Client: My target is a DUF2190 domain-containing protein from a marine sediment metagenome. The site is awkward: greasy spots such as Pro93, Val92 and Leu103 sit among acids (Asp23, Asp26, Asp41, Glu94, Asp100), with one base, Arg73, and loops that expose polar backbone. A binder has to cover the grease and answer the charge at once.
Target sequence: MAKNFEQVGNTLTVAESTLTHIDSGDGLVNSGEPCTFGAGDQFAGIAQIDAVATTTQIPVLRKGVHRLAVTGRDQVPADSAVAVGDALYIDVPEGQINKDGTLGVLLGYALGTVGAGLTATIPVMMKDG
My starting binder is a 74-residue minibinder that meets the site with two helices.
Starting binder sequence: NPPYMSEEELRRRRRKEKLQAKLAIIRRLMRETRAALREARRSGASSSEIRKLEAILRRLERLERKAMRELAAV

The two are predicted to dock like this:
Amino acid sequence: MAKNFEQVGNTLTVAESTLTHIDSGDGLVNSGEPCTFGAGDQFAGIAQIDAVATTTQIPVLRKGVHRLAVTGRDQVPADSAVAVGDALYIDVPEGQINKDGTLGVLLGYALGTVGAGLTATIPVMMKDG
Amino acid sequence: NPPYMSEEELRRRRRKEKLQAKLAIIRRLMRETRAALREARRSGASSSEIRKLEAILRRLERLERKAMRELAAV
Repeated sequence: MAKNFEQVGNTLTVAESTLTHIDSGDGLVNSGEPCTFGAGDQFAGIAQIDAVATTTQIPVLRKGVHRLAVTGRDQVPADSAVAVGDALYIDVPEGQINKDGTLGVLLGYALGTVGAGLTATIPVMMKDG
Repeated sequence: NPPYMSEEELRRRRRKEKLQAKLAIIRRLMRETRAALREARRSGASSSEIRKLEAILRRLERLERKAMRELAAV
């Protein structure tokens, strides 16, 4: 048993104020929302609860398969169909999950398809498994 | 939350804060793209690479203007 073990890292709990997330509709992160945190946006995952304040501690699930709205758009930018296995990114400037790795933060990989320029909910495997 | 603030006022404040955070992200990306563009020009990068960086910067400038308009409308 390693004495330096802290916790299983599938879920990391962080303050809402440290999260970058896609939907700015009500201003705070909501359950099911893709988000990133850390210097250089190194971590990505899915928020598990609604925030009620900027101090709310948000469990962020970093693993698994999640059904997420994905838009068929690339980094050019151009309409670009999503194929199974394509890398998908959280594109905060556009407010989308799409194929743009230049502006976006890697979230995971598509397990479904989306037509070019369309938005559809598909399963997405998180980058960490 | 402060007394006397309606749910509508709280929702508007939260939206404003998130739009401000979004603007901060866009502005950080603009600074990084400008730095990358300066380095590419100094190091003699291809015209294709320079045009790509310029296009990214123009796109970010448009997104900044859009977010600023959304913020002003809150």

Consultant: That binder is the first parent, and each variant is compared with the best design so far. Structures and binding effects alike are computed estimates, not measurements, and only experiments could confirm them.

Client: Arg59, on helix 2, has salt bridges to the target's Asp91, Glu94 and Asp100 but lies near its Arg73. Ile26, on helix 1, packs against Pro93. Gain, loss or no change in predicted binding from glutamine in place of Arg59 plus valine in place of Ile26?

Consultant: A predicted loss, so the parent stays. The model finds no reliable placement for this variant, so its new contacts can't be read. Glutamine carries no charge to pair with those acids, which may be the reason, but the two swaps aren't separated.

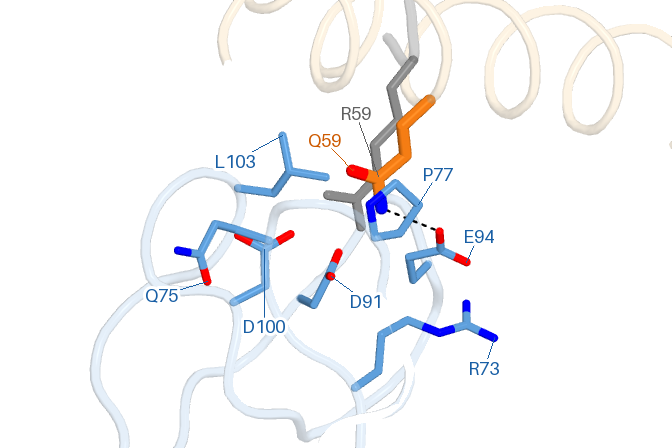
Close-up of glutamine in place of Arg59, old side chain gray, new one orange, and target residues Arg73, Gln75, Pro77, Asp91, Glu94, Asp100 and Leu103 blue. In every panel, a dashed line is a polar contact in that particular model; the text goes by what most predictions agree on, which may be fewer bonds.

Client: Next, four swaps: asparagine for Arg15, leucine for Lys18, lysine for Ile25 and valine for Leu60. Is that variant predicted to be worse at binding the target than the parent?

Consultant: Yes, far worse, and the parent stays. In the parent, Lys18 pairs with the target's Glu16 and lies against His21, Ser24 and Gly27; Ile25 packs on Thr20, Leu60 on Leu103, and Arg15 only grazes the Ser24 to Gly27 loop. The variant has no dependable pose. Leucine's lack of charge for Glu16 may contribute, though no single swap can be blamed.

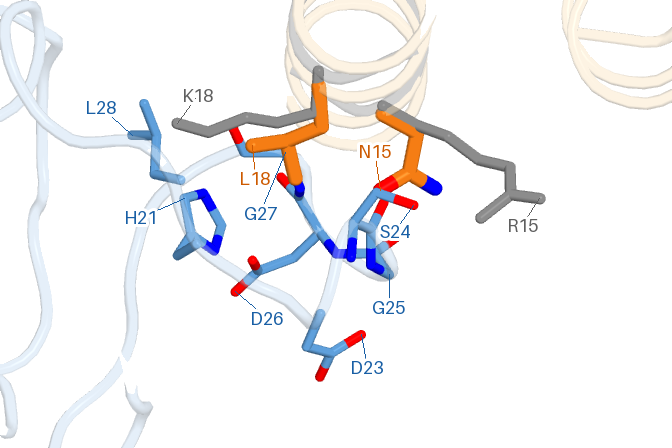
Close-up of leucine in place of Lys18 and asparagine in place of Arg15, laid onto the earlier design's pose, with target residues His21, Asp23, Ser24, Gly25, Asp26, Gly27 and Leu28.

Client: What happens to predicted affinity when tryptophan replaces Arg59, valine replaces Leu63, and asparagine replaces both Arg14 and Glu17?

Consultant: Affinity is predicted to fall, and the parent stays. Arg59 has its three acidic partners, Leu63 packs on the target's Pro93 and Glu94, Arg14 covers Gly27 and Leu28, and Glu17 is only marginally near Thr54. Again the model commits to no pose. Tryptophan is large but uncharged, so it can't replace the salt bridges; that is a plausible reason, not an isolated one.

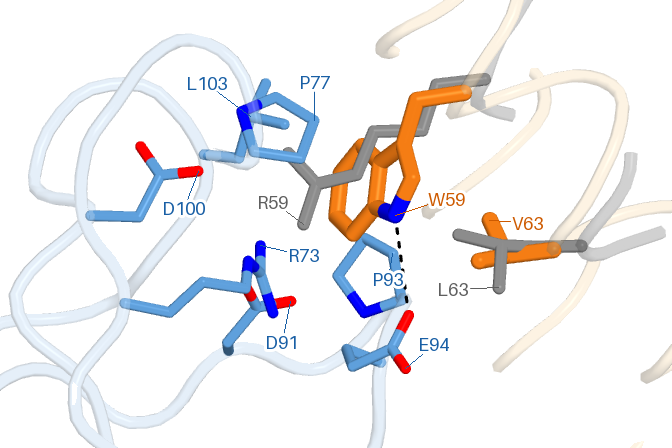
Close-up of tryptophan in place of Arg59 and valine in place of Leu63, with target residues Arg73, Pro77, Asp91, Pro93, Glu94, Asp100 and Leu103.

Client: In the computational model, do glutamine in place of Lys18 and histidine in place of Leu63 tighten or loosen the complex?

Consultant: They tighten it, by a plain predicted margin, and both swaps carry forward. Gln18 gives up the salt bridge to the target's Glu16 but hydrogen-bonds to the backbone of Leu19 and His21. His63 keeps Leu63's packing on Pro93 and Glu94 and adds hydrogen bonds to Glu94 and to the backbone of Pro93. The likely benefit is polar side chains meeting polar groups, although Arg28 loses its salt bridge to Asp41 in this model.

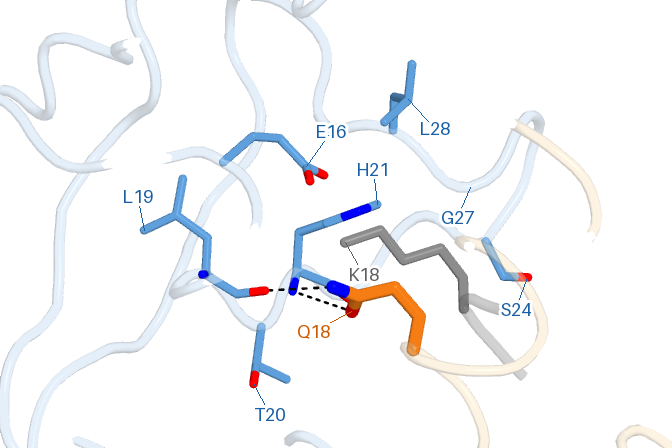
Close-up of glutamine in place of Lys18, with target residues Glu16, Leu19, Thr20, His21, Ser24, Gly27 and Leu28.

Client: On that new parent, take asparagine for Arg14, phenylalanine for Gln18, valine for Ile25 and phenylalanine for Lys52. What is your best estimate: does the set strengthen, weaken or preserve binding?

Consultant: It strengthens binding, by this estimate, and all four swaps carry forward. Phe18 reaches across the target's His21, Ile22, Asp23, Ser24 and Gly27, where Gln18 packed on His21 alone. Phe52 packs on Gln75 and Val76; Lys52 touched only Gln75. Asn14 keeps Gly27 and Leu28 but drops the salt bridge to Glu16, Val25 stays on Val92, and Arg28 regains Asp41. Arg11, however, loses its salt bridge to Asp26. Broader aromatic contact plausibly outweighs the lost charge pairs, though the swaps are untested singly.

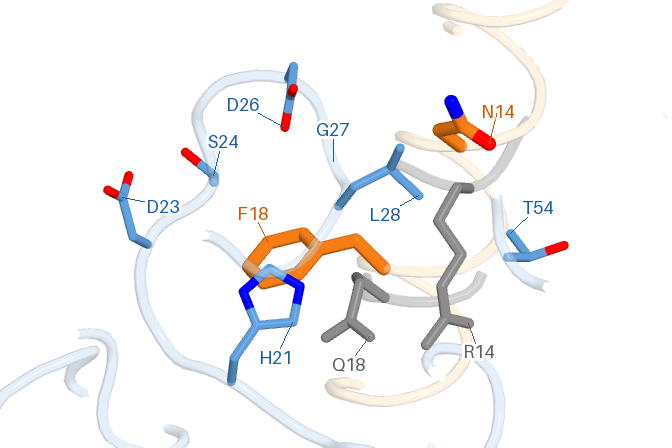
Close-up of asparagine in place of Arg14 and phenylalanine in place of Gln18, with target residues His21, Asp23, Ser24, Asp26, Gly27, Leu28 and Thr54.

Client: I'm tempted to drop the variant with arginine for Gln20, lysine for Arg59, glutamine for Glu61 and alanine for His63. Would I miss a better predicted binder?

Consultant: No, it is predicted to bind about the same, so the parent stays. Positions 20 and 61 have no steady target contact before or after. Lys59 still forms salt bridges, with the target's Asp91 and Asp100. Ala63 loses His63's hydrogen bonds and keeps only Pro93. Retaining the positive charge at 59 may help explain the steadiness.

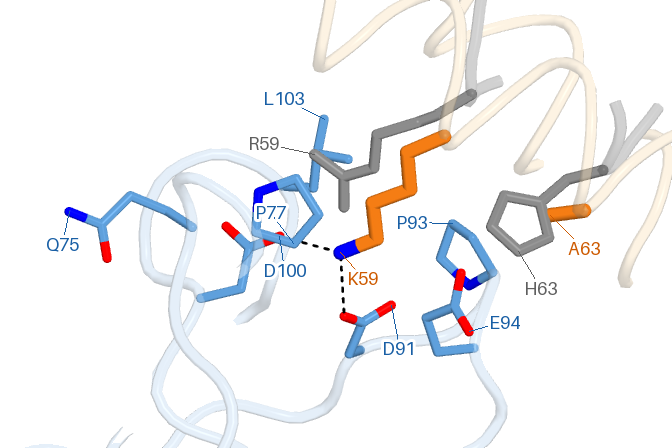
Close-up of lysine in place of Arg59 and alanine in place of His63, with target residues Gln75, Pro77, Asp91, Pro93, Glu94, Asp100 and Leu103.

Client: Gain, loss or no change in predicted binding from alanine in place of Arg28 with phenylalanine in place of His63?

Consultant: A large predicted loss; the parent stays. Arg28, on helix 1, packs on the target's Gly40 and pairs with Asp41, while His63 hydrogen-bonds at Pro93 and Glu94. The variant's pose is too uncertain to read. Alanine has no charge to offer Asp41, a likely part of the loss, but the pair was tried together.

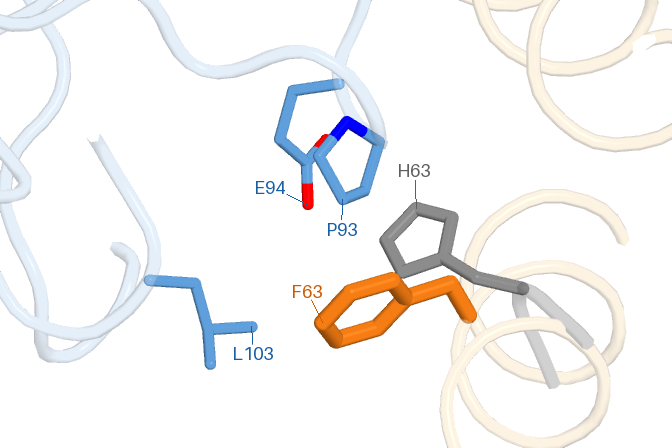
Close-up of phenylalanine in place of His63, with target residues Pro93, Glu94 and Leu103.

Client: Is the variant with arginine in place of Phe18 and leucine in place of His63 worse than the parent in the predictions?

Consultant: Yes, far worse, and the parent stays. Arg18 hydrogen-bonds to the target's His21 and the backbone of Gly27, yet loses Phe18's packing on Ile22 and Ser24. Leu63 still packs on Pro93 and Glu94 without the hydrogen bonds. Losing the aromatic surface is a reasonable suspect, but these contacts don't fully explain so large a drop.

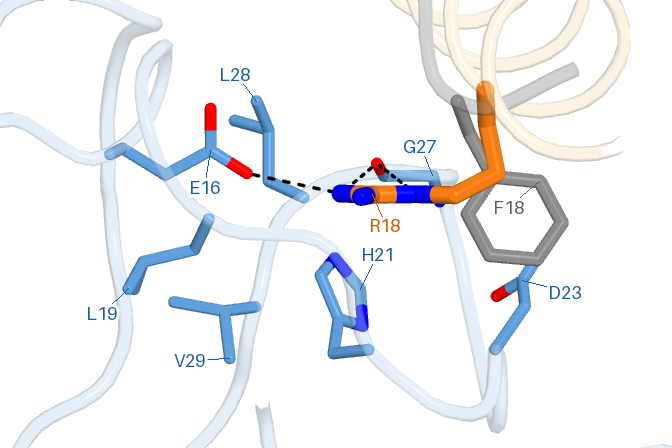
Close-up of arginine in place of Phe18, with target residues Glu16, Leu19, His21, Asp23, Gly27, Leu28 and Val29.

Client: Ile56, on helix 2, lies at the edge of Thr102 and Leu103. What happens to predicted affinity when threonine alone replaces it?

Consultant: Affinity is predicted to rise, and threonine carries forward. Thr56 touches the same two target residues just as lightly. The visible change is nearby: Arg59 gains a hydrogen bond to the backbone of Gln75 and packing on Leu103. The swap itself earns the credit, being alone, but the route through Arg59 is only an inference.

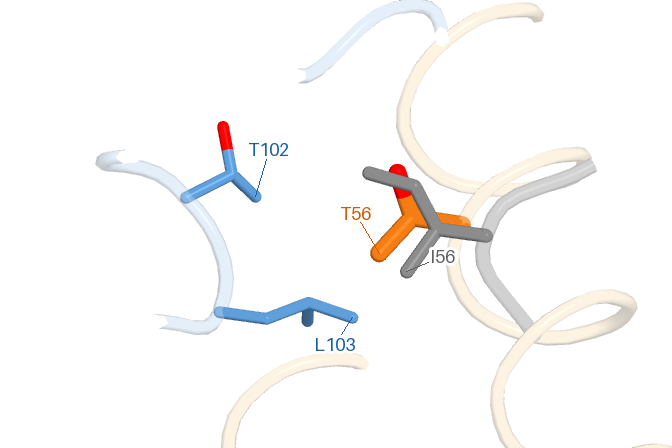
Close-up of threonine in place of Ile56, with target residues Thr102 and Leu103.

Client: In the model, does alanine in place of Ser48 tighten or loosen the complex?

Consultant: Neither; predicted binding is about the same, and the parent stays. Residue 48, on helix 2, has no steady contact with the target in either form, which fits the result.

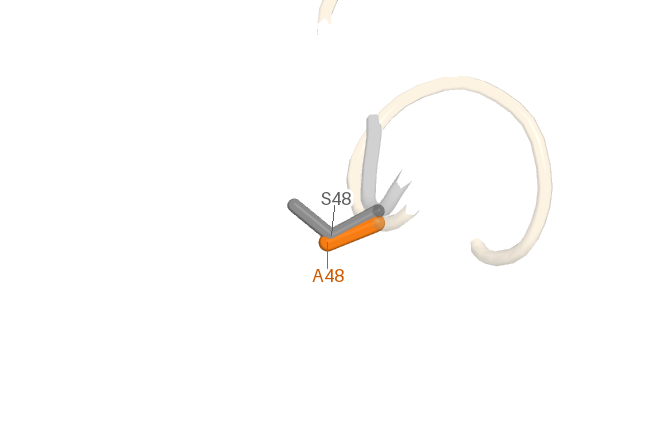
Close-up of alanine in place of Ser48, with no target residue near enough to draw.

Client: What is your estimate for tyrosine in place of Arg13 together with lysine in place of Arg15, both on helix 1?

Consultant: Binding is preserved, by this estimate, and the parent stays. Tyr13 gains packing on the target's Thr54, where Arg13 had no steady contact. Lys15, like Arg15, only skims the loop around Gly27. It keeps the positive charge, so little changes there; the new Thr54 contact brings no predicted gain.

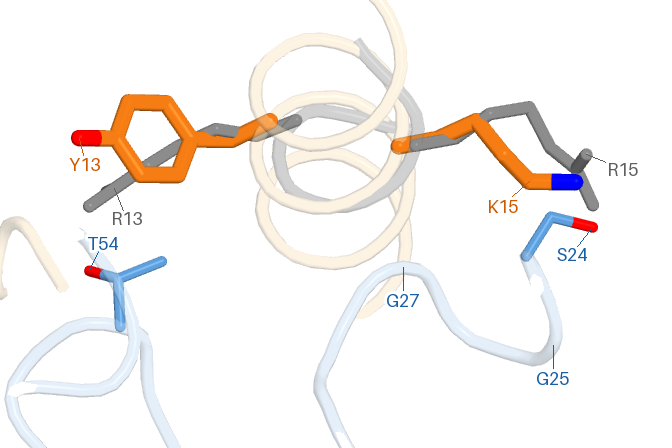
Close-up of lysine in place of Arg15 and tyrosine in place of Arg13, with target residues Ser24, Gly25, Gly27 and Thr54.

Client: I could skip valine in place of Ala67, on helix 2. Would that cost me a better predicted binder?

Consultant: No, it is predicted to bind about the same, and the parent stays. Position 67 doesn't steadily touch the target with either side chain. Lys22 gains packing on Val92 and Arg28 a hydrogen bond to the backbone of Gly40, but neither shows up as better binding.

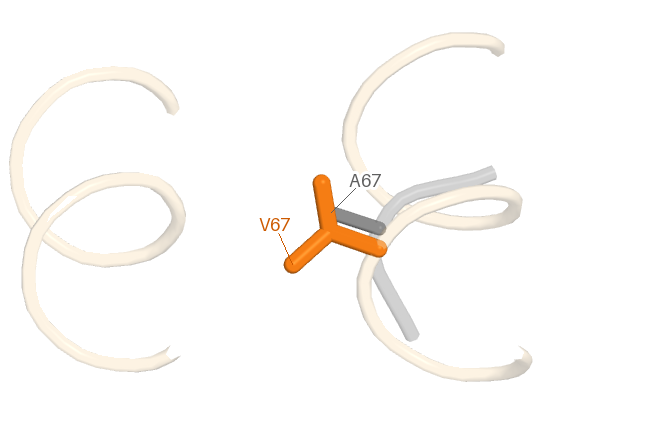
Close-up of valine in place of Ala67, with no target residue near enough to draw.

Client: Gain, loss or no change in predicted binding from lysine for Arg15 again, now with leucine for Ala21?

Consultant: No change to speak of, and the parent stays. Lys15 keeps the charge and the same glancing contact with the target's loop. Leu21 is bulkier than Ala21 but only brushes Ser17, Leu19 and Thr20, where alanine brushed Thr20. Such light contact probably adds little.

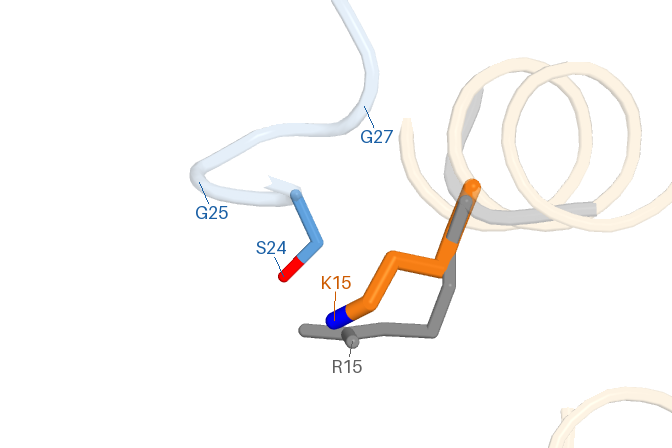
Close-up of lysine in place of Arg15, with target residues Ser24, Gly25 and Gly27.

Client: Leu60, on helix 2, packs on Leu103. Is the variant with proline there predicted to be worse than the parent?

Consultant: Yes, far worse, and the parent stays. This swap stands alone, so the loss belongs to it. Proline disrupts helices, and it probably disturbs helix 2 as well as removing leucine's greasy contact. No trustworthy pose emerges to show more.

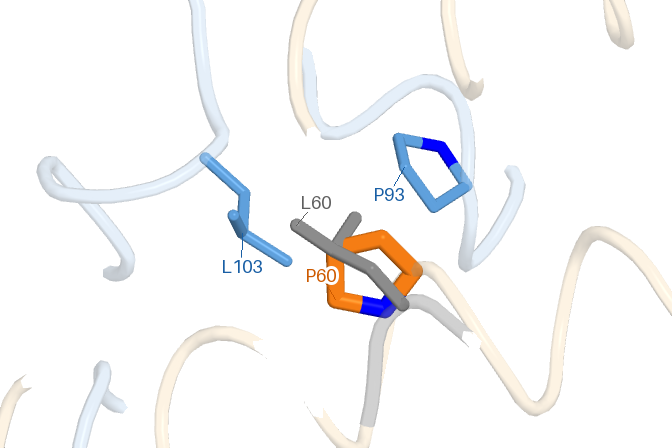
Close-up of proline in place of Leu60, laid onto the earlier design's pose, with target residues Pro93 and Leu103.

Client: What happens to predicted affinity with methionine for Glu17, tyrosine for Lys22, histidine for Phe52 and glutamine for Arg59?

Consultant: It falls by a large margin, and the parent stays. In the parent, Lys22 packs on the target's Pro93, Phe52 on Gln75 and Thr102, and Arg59 pairs with Asp100 while hydrogen-bonding to the backbone of Gln75; Glu17 is marginal. The variant has no settled pose. Losing the charge at 59 may matter, but four swaps share the blame.

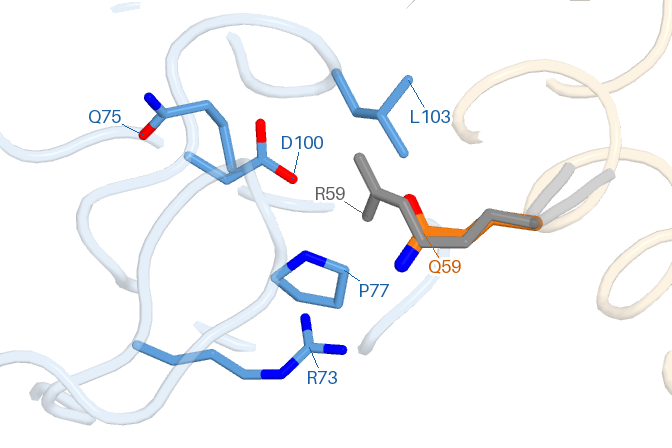
Close-up of glutamine in place of Arg59, laid onto the earlier design's pose, with target residues Arg73, Gln75, Pro77, Asp100 and Leu103.

Client: In the model, do tyrosine for Phe18, valine for Ala21, phenylalanine for Leu29 and glutamine for Arg59 tighten or loosen the complex?

Consultant: They loosen it greatly, by prediction, and the parent stays. Leu29 packs on the target's Pro93 and Leu103, Phe18 covers the His21 to Gly27 stretch, and Ala21 hardly meets Thr20. With no firm pose, the replacements can't be judged individually. Glutamine again lacks the charge for Asp100, one possible cause.

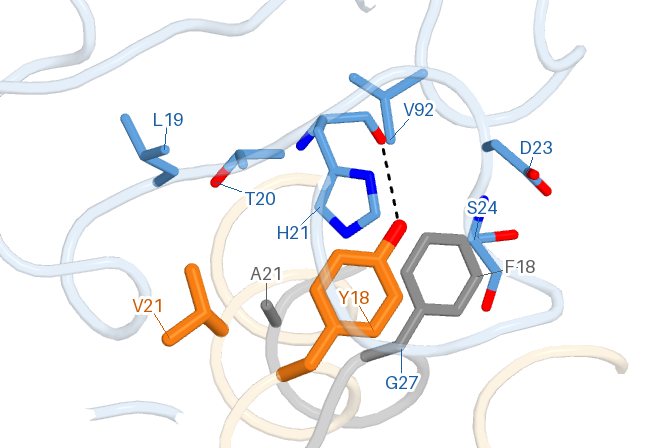
Close-up of tyrosine in place of Phe18 and valine in place of Ala21, with target residues Leu19, Thr20, His21, Asp23, Ser24, Gly27 and Val92.

Client: And your estimate for phenylalanine in place of Arg13, lysine for Arg15, leucine for Lys22 and methionine for Phe52?

Consultant: It weakens binding severely, by this estimate, so the parent stays. Met52 has no steady contact, whereas Phe52 packs on the target's Gln75 and Thr102. Leu22 moves from Pro93 to Val92, Phe13 just reaches Thr54, and Lys15 stays peripheral. The lost aromatic contact at 52 is a plausible factor, not a proven one.

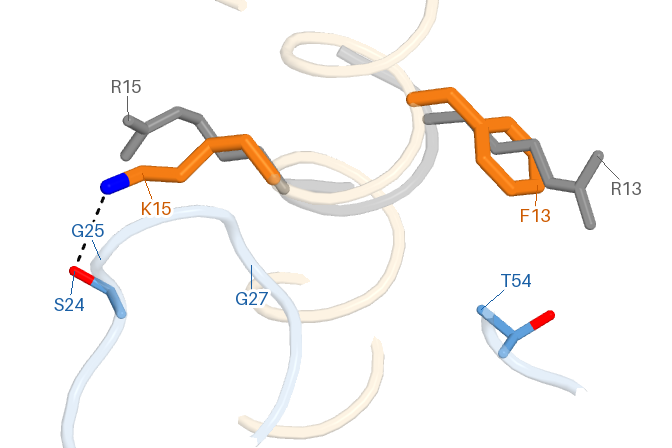
Close-up of lysine in place of Arg15 and phenylalanine in place of Arg13, with target residues Ser24, Gly25, Gly27 and Thr54.

Client: Should I drop arginine in place of Ser47, or would I miss a better predicted binder?

Consultant: Drop it; it is predicted to bind about the same, and the parent stays. Residue 47, on helix 2, has no steady target contact as serine or arginine, so the added charge seems to find no partner.

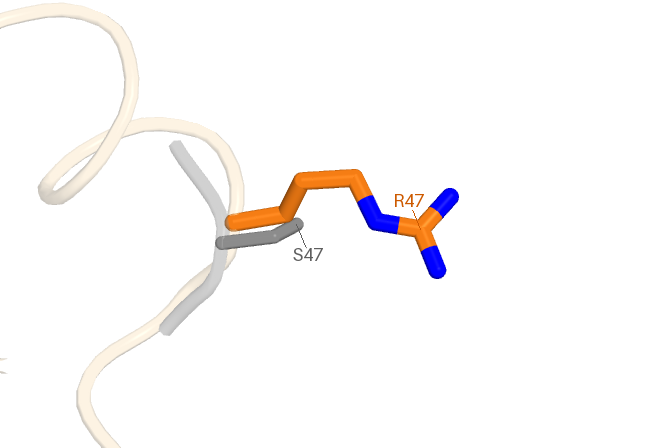
Close-up of arginine in place of Ser47, with no target residue near enough to draw.

Client: Which design is best overall?

Consultant: The parent that gained threonine at 56. It differs from the start by Asn14, Phe18, Val25, Phe52, Thr56 and His63, and is predicted to bind far better, with a confident modelled interface.
Best binder sequence: NPPYMSEEELRRRNRKEFLQAKLAVIRRLMRETRAALREARRSGASSSEIRFLEATLRRLERHERKAMRELAAV

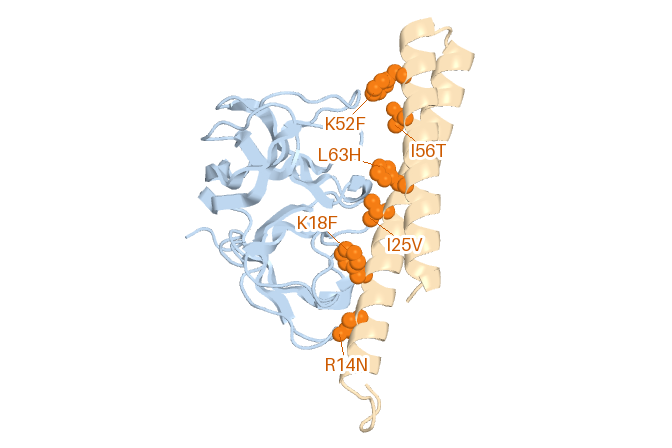
The whole final complex, target pale blue and binder pale orange, with the side chains that differ from the start as orange spheres.

Client: So what does this target want from a binder?

Consultant: The predictions favor a greasy, partly aromatic surface edged with positive charge. On helix 1, they favor phenylalanine at 18 over the His21 to Gly27 stretch, with Asn14 beside it on Gly27 and Leu28. Val25, Ile26 and Leu29 cover Val92, Pro93 and Leu103, and Lys22 also packs on Pro93. Arg28 answers Asp41.

On helix 2, keep a positive charge at 59 for Asp100: lysine holds up in a mixed variant, while every variant with glutamine or tryptophan there loses, always alongside other swaps. Keep Leu60 on Leu103, and Phe52 on Gln75 and Thr102. Threonine at 56 is a gain on its own. Histidine at 63 suits Pro93 and Glu94, but alanine is tolerated in a mixed variant, so its hydrogen bonds look helpful rather than essential.

Avoid proline at 60, the clearest single warning. Be wary of arginine at 18 and alanine at 28, though each was tried with a second swap. Expect little from 47, 48 and 67, which lie away from the target, or from lysine in place of Arg15.